# Nanobody variants against a DUF4142 protein

The target is a DUF4142 domain-containing protein from Paucibacter aquatile.

Target sequence: MLLRHLAALSSLAWALSSAASESVSGVAPQAIECARAKYQRHVRAQQQWQHGLAALIVRTDGQYKDLAAEQLRQQLRNIEINQLVVEHLLNRKTAVLMLDARPTNEWPDLLDRKEQAALLASSSRYAELSAQSRAERQAAASAGRSSNSEALGALVRGFSTTSPAYQALLAELSATLAELRQPGCAWQNPRR

Starting nanobody, numbered sequentially along the chain: QVQLVESGGGSVQAGGSLRLSCAASGYTRSIKIMGWFRQAPGKEREGVAALMTSDGIAYYADSVKGRFTVSLDNAKNTVYLQMNSLKPEDTALYYCAASRSQNMWVLSPSLYDYWGQGTQVTVSA

A model of the two together, with the target as the first chain:
């Protein structure tokens, strides 16, 4: 009879006192795939929101065309950065228990400094996008970006009371995020 | 899930200085930007200064550059606004704000998720 994993049971108190690792080892592959699909829906909703908002800005006042395009590009990059973070966290199978209990917009926040260093070392795309984001922030801070940015912010703030199109975009995003807020991936055990 | 509490407001003569503080509590690791805004009577709320929590890069409205400095104490989750060379036109209710999002519009109020109660700053001639 071959050696079974029952030798790990010689640490019965460890296995049970390490219940976090055993309860973590109880995470089904389906739970990880469920969480991945959940975040992919989050990414699509965020992208649709950003595209819709940029289009609404330009349609409302064409003088902001270039600023709106710049904001759109920066936000789409931030969405990709967050997606890379979440994929990294999901590769650590224990993370699905912590992630699924939280709203999807909070999932990237679980990246601590140690995991960020690991992601920087393992993903040239994450490193590239992060460096671009920092460089653009530094340039904007040095240039003192201007009253047009503040005016665009005021325009967008006004949409909440003046634009049915904005209200529809926001309602779509909010509805999707509310559905995704429900924990349901890690709780695929019907005996719970 | 984030609470912001401002302090340090008050009255001062023109040319004077004040230091505002904003202590953040709750789930503060979600905060990507902390900002200071102000609203004078009869005016819209405007961005004054903001700071990225990840790297400390700071942004200033043109009207306060060289006079105001924003800083962050990560250990205390507290952002400060040092206001020097104060002018009567700096008189306003000053708000601390925090955003969970990164974007280039760091001085736009609409991009902030959390707001403090405000603290009054009055600068007399």
């Amino acid at each position: 009879m071959l050696l079974r994993h029952l030798a790990a049971l010689s640490s019965l108190a460890w296995a049970l006192s390490s219940a976090a690792s055993e309860s973590v080892s109880g995470v089904a592959p389906q739970a990880i795939e469920c969480a991945r699909a959940k975040y992919q829906r989050h990414v699509r909703a965020q992208q649709q929101w950003q595209h819709g908002l940029a289009a609404l800005i330009v349609r409302t006042d064409g003088q902001y065309k270039d600023l709106a395009a710049e904001q759109l590009r920066q936000q789409l990059r931030n969405i990709e950065i967050n997606q890379l973070v979440v994929e990294h966290l999901l590769n650590r199978k224990t993370a699905v228990l912590m992630l699924d209990a939280r709203p999807t917009n909070e999932w990237p926040d679980l990246l601590d400094r140690k995991e960020q260093a690991a992601l920087l070392a393992s993903s040239s795309r994450y490193a590239e996008l992060s460096a671009q984001s920092r460089a653009e922030r530094q340039a904007a801070a040095s240039a003192g970006r201007s009253s047009n940015s503040e005016a665009l912010g005021a325009l967008v703030r006004g949409f909440s009371t003046t634009s049915p199109a904005y209200q529809a975009l926001l309602a779509e995003l909010s509805a999707t995020l509310a559905e995704l807020r429900q924990p349901g991936c890690a709780w695929q055990n019907p005996r719970r | 899930q984030v609470q912001l509490v401002e302090s340090g407001g008050g009255s001062v003569q023109a040319g004077g200085s004040l230091r505002l503080s904003c202590a953040a509590s709750g789930y503060t690791r979600s905060i990507k930007i902390m900002g200071w805004f102000r609203q004078a009577p009869g005016k819209e709320r405007e961005g004054v200064a903001a700071l990225m929590t990840s790297d400390g890069i700071a942004y200033y409205a043109d009207s306060v550059k060289g006079r105001f400095t924003v800083s962050l104490d990560n250990a205390k989750n507290t952002v400060y606004l040092q206001m020097n060379s104060l002018k009567p036109e700096d008189t306003a209710l000053y708000y601390c704000a925090a955003s969970r999002s990164q974007n280039m519009w760091v001085l736009s109020p609409s991009l902030y998720d959390y707001w403090g109660q405000g603290t009054q700053v009055t600068v007399s001639a």

All structures and binding effects here are computed, not measured.

## 1. Y59K

The binder's Tyr59, in CDR2, hydrogen-bonds to the backbone of target Arg137 and lies against Arg137, Ala140 and Ala141. Can Y59K out-bind the template, our best design so far?

No, it is predicted to fall far short, and no reliable pose emerges. Lysine probably cannot replace the ring's flat surface, and it brings positive charge near an arginine.

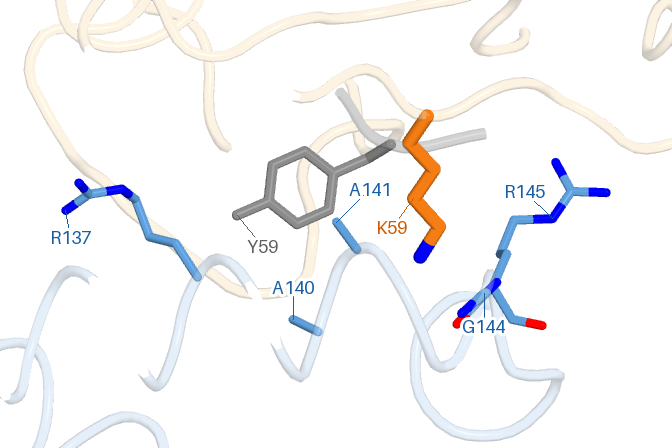
Y59K near target Arg137, Ala140 and Ala141, with the old side chain gray, the new one orange and target residues blue. Each close-up shows one of several predicted models, with close polar atoms joined by dashes; the text follows the consensus of the predictions, so the two can differ.

## 2. A58H+Y59M

Beside Tyr59, the binder's Ala58 grazes target Ala141. Does A58H+Y59M bind more tightly or more loosely than the template?

Much more loosely, the prediction says, with no dependable placement. Methionine lacks tyrosine's ring and hydroxyl, though the bulkier histidine may share the blame.

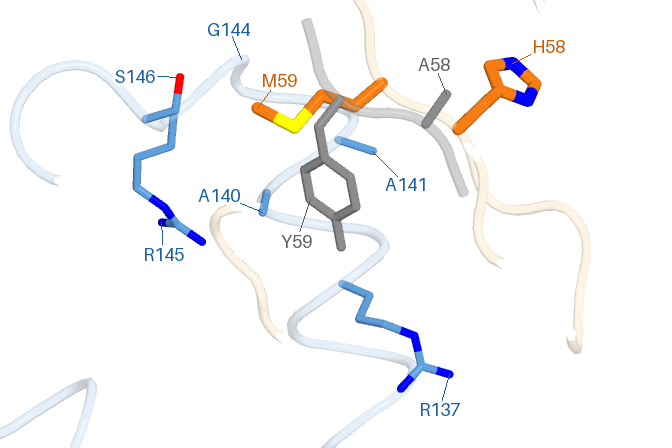
A58H+Y59M near target Arg137, Ala140 and Ala141.

## 3. W105M

Trp105, in CDR3, rests on target Leu67, Gln71, Ser149 and Leu152. Would binding suffer with W105M?

No, it is predicted to hold steady, and the template stays. Met105 meets target Leu152 and Gly153. Elsewhere, binder Tyr27 settles against target Glu106, while binder Gln102 loses its backbone bond to target Asn78. A smaller hydrophobic side chain apparently suffices.

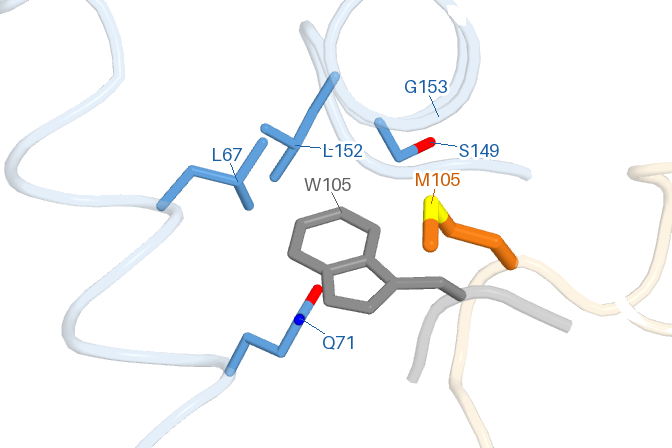
W105M among target Leu67, Gln71, Ser149, Leu152 and Gly153.

## 4. S30R

Ser30, in CDR1, only brushes target Asp109. Can we order S30R without worrying about losing binding?

No, predicted binding drops, and the pose becomes uncertain. Arginine might seem suited to a nearby aspartate, and the contacts do not explain the loss.

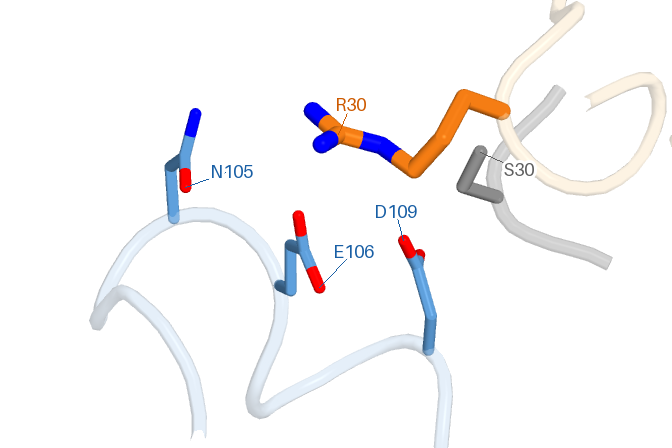
S30R near target Asn105, Glu106 and Asp109.

## 5. Y59G+L107I

Tyr59 covers target Arg137, Ala140 and Ala141, while CDR3's Leu107 just reaches target Glu150. Can Y59G+L107I out-bind the template?

No, it is predicted to fall far short, without a trustworthy pose. Removing the tyrosine side chain is the likelier cause, given the earlier variants, but L107I is not tested alone.

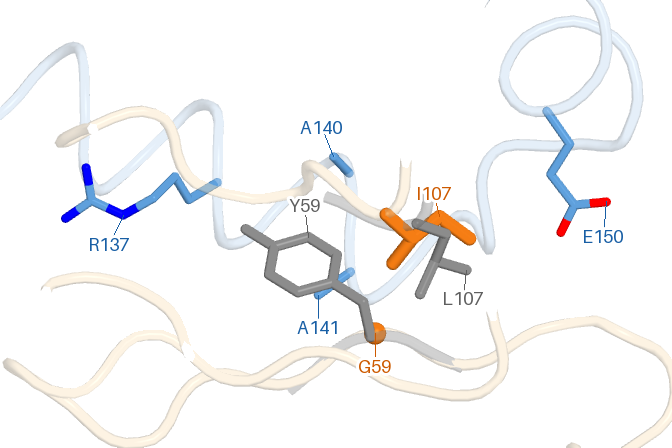
Y59G+L107I laid onto the earlier design's pose, near target Arg137, Ala140, Ala141 and Glu150.

## 6. N103K

Asn103, in CDR3, lightly touches target Gln74 and Gln75. Does N103K tighten or loosen binding?

It loosens predicted binding, and the binder cannot be placed reliably. A long, charged side chain may fit poorly against this helix.

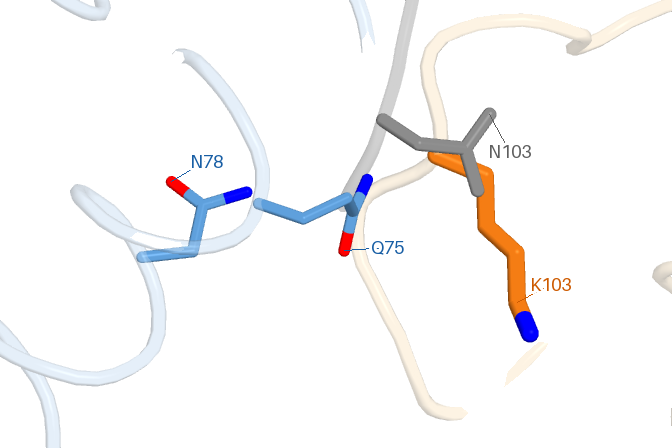
N103K near target Gln75 and Asn78.

## 7. Y27F

Tyr27, in CDR1, skims target Arg102, Glu106 and Asp109. Would binding suffer with Y27F?

No, predicted binding improves, and this variant becomes the template. Phe27 sits firmly against those same residues, although binder Trp105 leaves target Leu67. Dropping the hydroxyl may let the ring nestle closer.

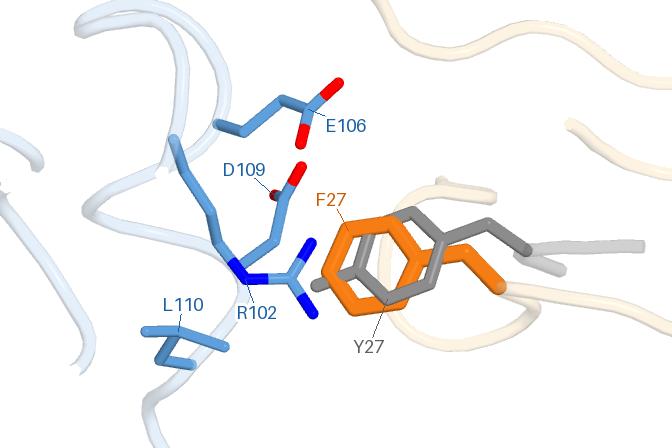
Y27F beside target Arg102, Glu106 and Asp109.

## 8. F27L+R100W

Phe27 leans on target Arg102, Glu106 and Asp109, while CDR3's Arg100 grazes target Asn105 and Glu106. Can we order F27L+R100W without risking binding?

No, binding is expected to drop. The pose moves, and neither new residue keeps a stable contact. Binder Arg29 engages target Asn105, Glu106 and Asp109 instead. Losing either the ring or the positive charge near this acidic patch could be responsible.

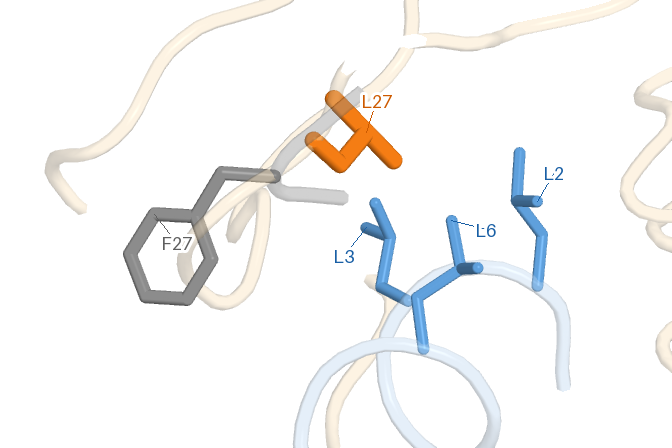
F27L with the old binder laid onto the new pose, near target Leu2, Leu3 and Leu6.

## 9. M52F

Met52, in CDR2, lies against target Arg137. Can M52F out-bind the template?

Yes, by a large predicted margin, and it becomes the template. Phe52 keeps the Arg137 contact as the pose adjusts. Binder Ser54 gains a hydrogen bond to that arginine, while Phe27 loses target Glu106. An aromatic face suits arginine's flat, charged end, which plausibly explains the gain.

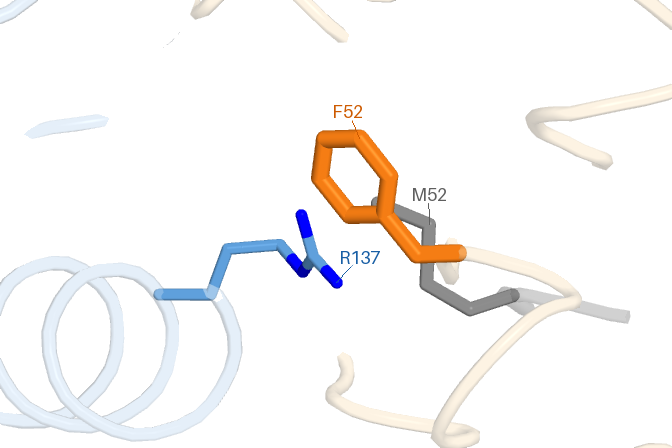
M52F beside target Arg137.

## 10. D55N+S108N

CDR2's Asp55 touches target Arg134 and forms a salt bridge with Arg137. CDR3's Ser108 hydrogen-bonds to target Arg157 and, through its backbone, to Glu150. Does D55N+S108N bind more tightly or more loosely?

Far more loosely in the prediction, with no reliable pose. Neutralizing Asp55 forfeits the salt bridge, and asparagine may crowd position 108. Either could account for the result.

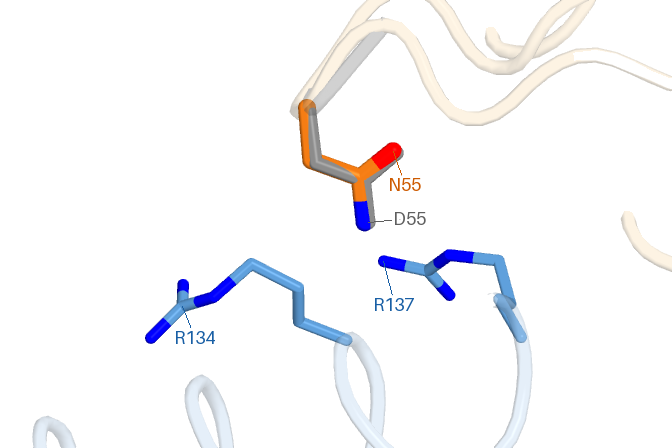
D55N laid onto the earlier design's pose, near target Arg134 and Arg137.

## 11. P109Q

The binder's Pro109, in CDR3, makes no lasting target contact. Would binding suffer with P109Q?

No, it is predicted to hold steady, so the template stands. Gln109 also stays clear of the target, which probably explains the tolerance. Binder Arg29 picks up a contact with target Leu110.

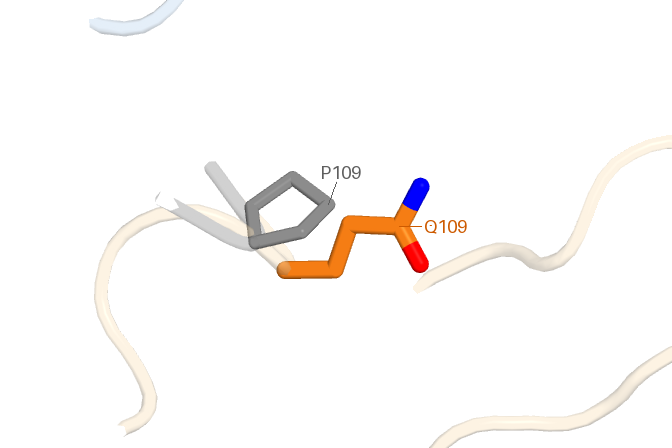
P109Q, with no target residue close enough to draw.

## 12. Q102N

The backbone of CDR3's Gln102 hydrogen-bonds to target Gln75. Can we order Q102N without fear of losing binding?

Yes, predicted binding is about level, and the template is kept. Asn102 retains that bond and adds packing and a backbone bond with target Asn78. Because the bonds use the main chain, side-chain length may matter little.

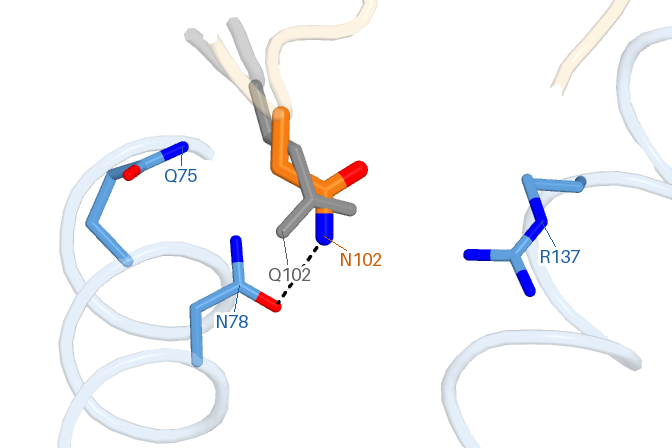
Q102N near target Gln75 and Asn78.

## 13. S110E

The binder's Ser110, in CDR3, hydrogen-bonds to target Arg157. Can S110E out-bind the template?

No, the prediction is a tie, and serine stays. Glu110 lies against Arg157 and forms a salt bridge with it. The cost of stripping water from the charges may cancel their attraction.

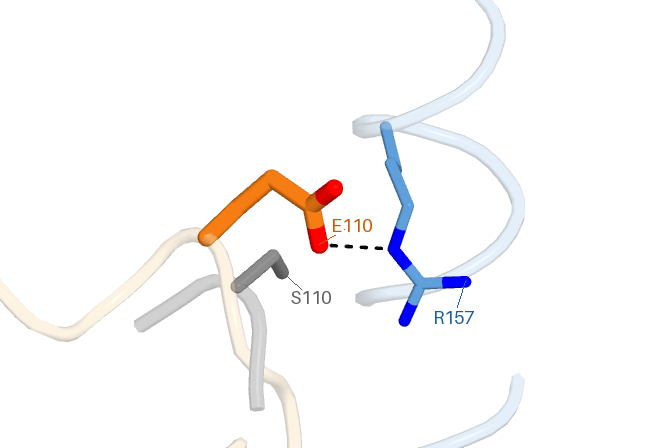
S110E beside target Arg157.

## 14. S110I+L111Q

Next to Ser110 and its bond to target Arg157, the binder's Leu111 has no persistent target contact. Does S110I+L111Q tighten or loosen binding?

It tightens predicted binding, and both substitutions enter the template. In a shifted pose, Ile110 covers target Gly153, Val156 and Arg157, and binder Phe27 regains target Glu106. Gln111 stays off the target. Hydrophobic packing by isoleucine is the likely benefit, though neither substitution is isolated.

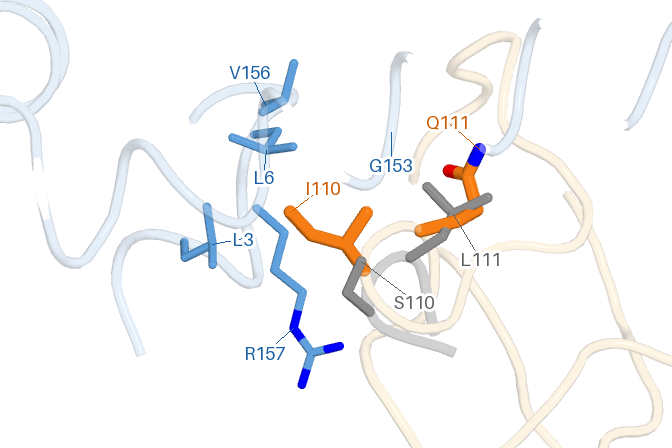
S110I+L111Q near target Gly153, Val156 and Arg157.

## 15. F52L+M104L

Phe52 rests on target Arg137. CDR3's Met104 contacts target Leu67, Glu70, Gln71 and Ser149, with a backbone bond to Gln71. Would binding suffer with F52L+M104L?

Yes, predicted binding suffers. Leu52 still meets Arg137, and Leu104 keeps all but Ser149. Binder Ile57 loses target Arg134 and Tyr59 loses its bond to Arg137, while binder Ser30 and Asn103 gain contacts with target Asp109 and Gln71, respectively. Removing the ring may unsettle CDR2, but M104L could also contribute.

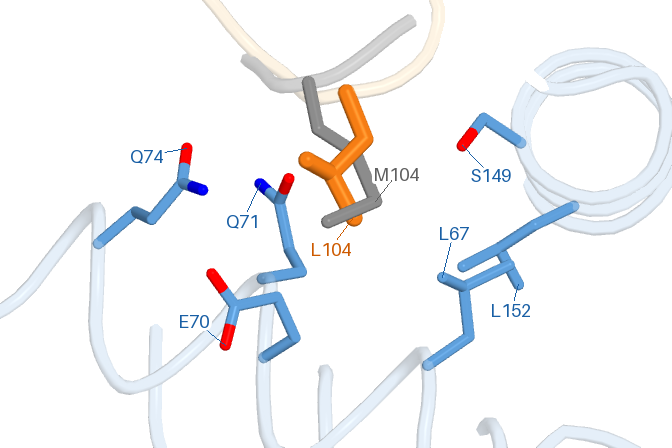
M104L among target Leu67, Glu70, Gln71 and Ser149.

## 16. S108R

Ser108 now bonds through its backbone to target Glu150. Can we order S108R without worrying about binding?

No, predicted binding drops sharply. Arg108 touches Glu150 but sits close to the likewise positive target Arg157. The pose shifts, and despite new contacts elsewhere, binder Phe27, Arg29 and Gln102 lose their links to target Glu106, Asp109 and Gln75, respectively. Repulsion and bulk are plausible causes.

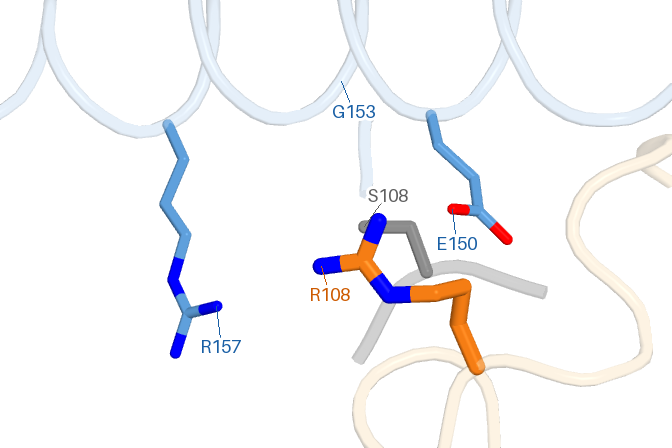
S108R near target Glu150, Gly153 and Arg157.

## 17. R29L

CDR1's Arg29 hydrogen-bonds to the backbone of target Asp109 and Leu110 and leans on the latter. Can R29L out-bind the template?

No, it is predicted to tie, and arginine stays. Leu29 merely brushes Asp109, but binder Arg100 forms a salt bridge with that aspartate, perhaps compensating.

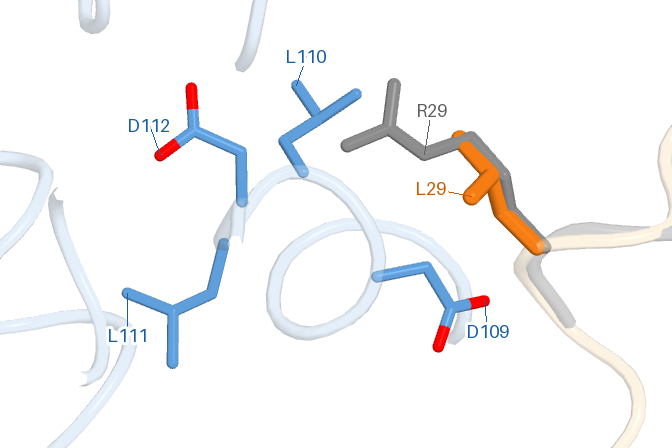
R29L near target Asp109 and Leu110.

## The final design

The best design carries Y27F+M52F+S110I+L111Q. Its interface is confidently modelled, and it is predicted to bind far better than the starting nanobody.

Final sequence: QVQLVESGGGSVQAGGSLRLSCAASGFTRSIKIMGWFRQAPGKEREGVAALFTSDGIAYYADSVKGRFTVSLDNAKNTVYLQMNSLKPEDTALYYCAASRSQNMWVLSPIQYDYWGQGTQVTVSA

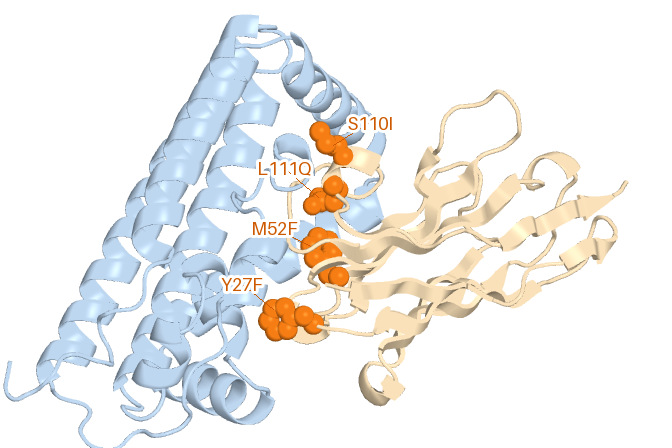
The final complex, with the target pale blue, the binder pale orange and the side chains that differ from the start as orange spheres.

## What the predictions favor

Around target Arg137, the predictions favor aromatic binder residues Phe52 and Tyr59, supported by the nonpolar Ile57 and acidic Asp55. Every variant lacking Tyr59 fares far worse.

At target Glu106 and Asp109, they prefer phenylalanine to tyrosine at binder position 27, with Lys32 supplying a salt bridge.

In CDR3, hydrophobic Met104 and Trp105 cover the surface around target Gln71 and Leu152, and methionine also serves at 105. Small Ser108 suits the space near target Glu150. Isoleucine at 110, tested only with Gln111, appears to suit target Gly153, Val156 and Arg157, whereas a salt bridge there brings no predicted gain. Binder positions 29, 102 and 109 tolerate the substitutions tried.

The predictions discourage removing the favored rings at 27, 52 and 59, and adding long, positive side chains at binder positions 30, 59, 103 or 108.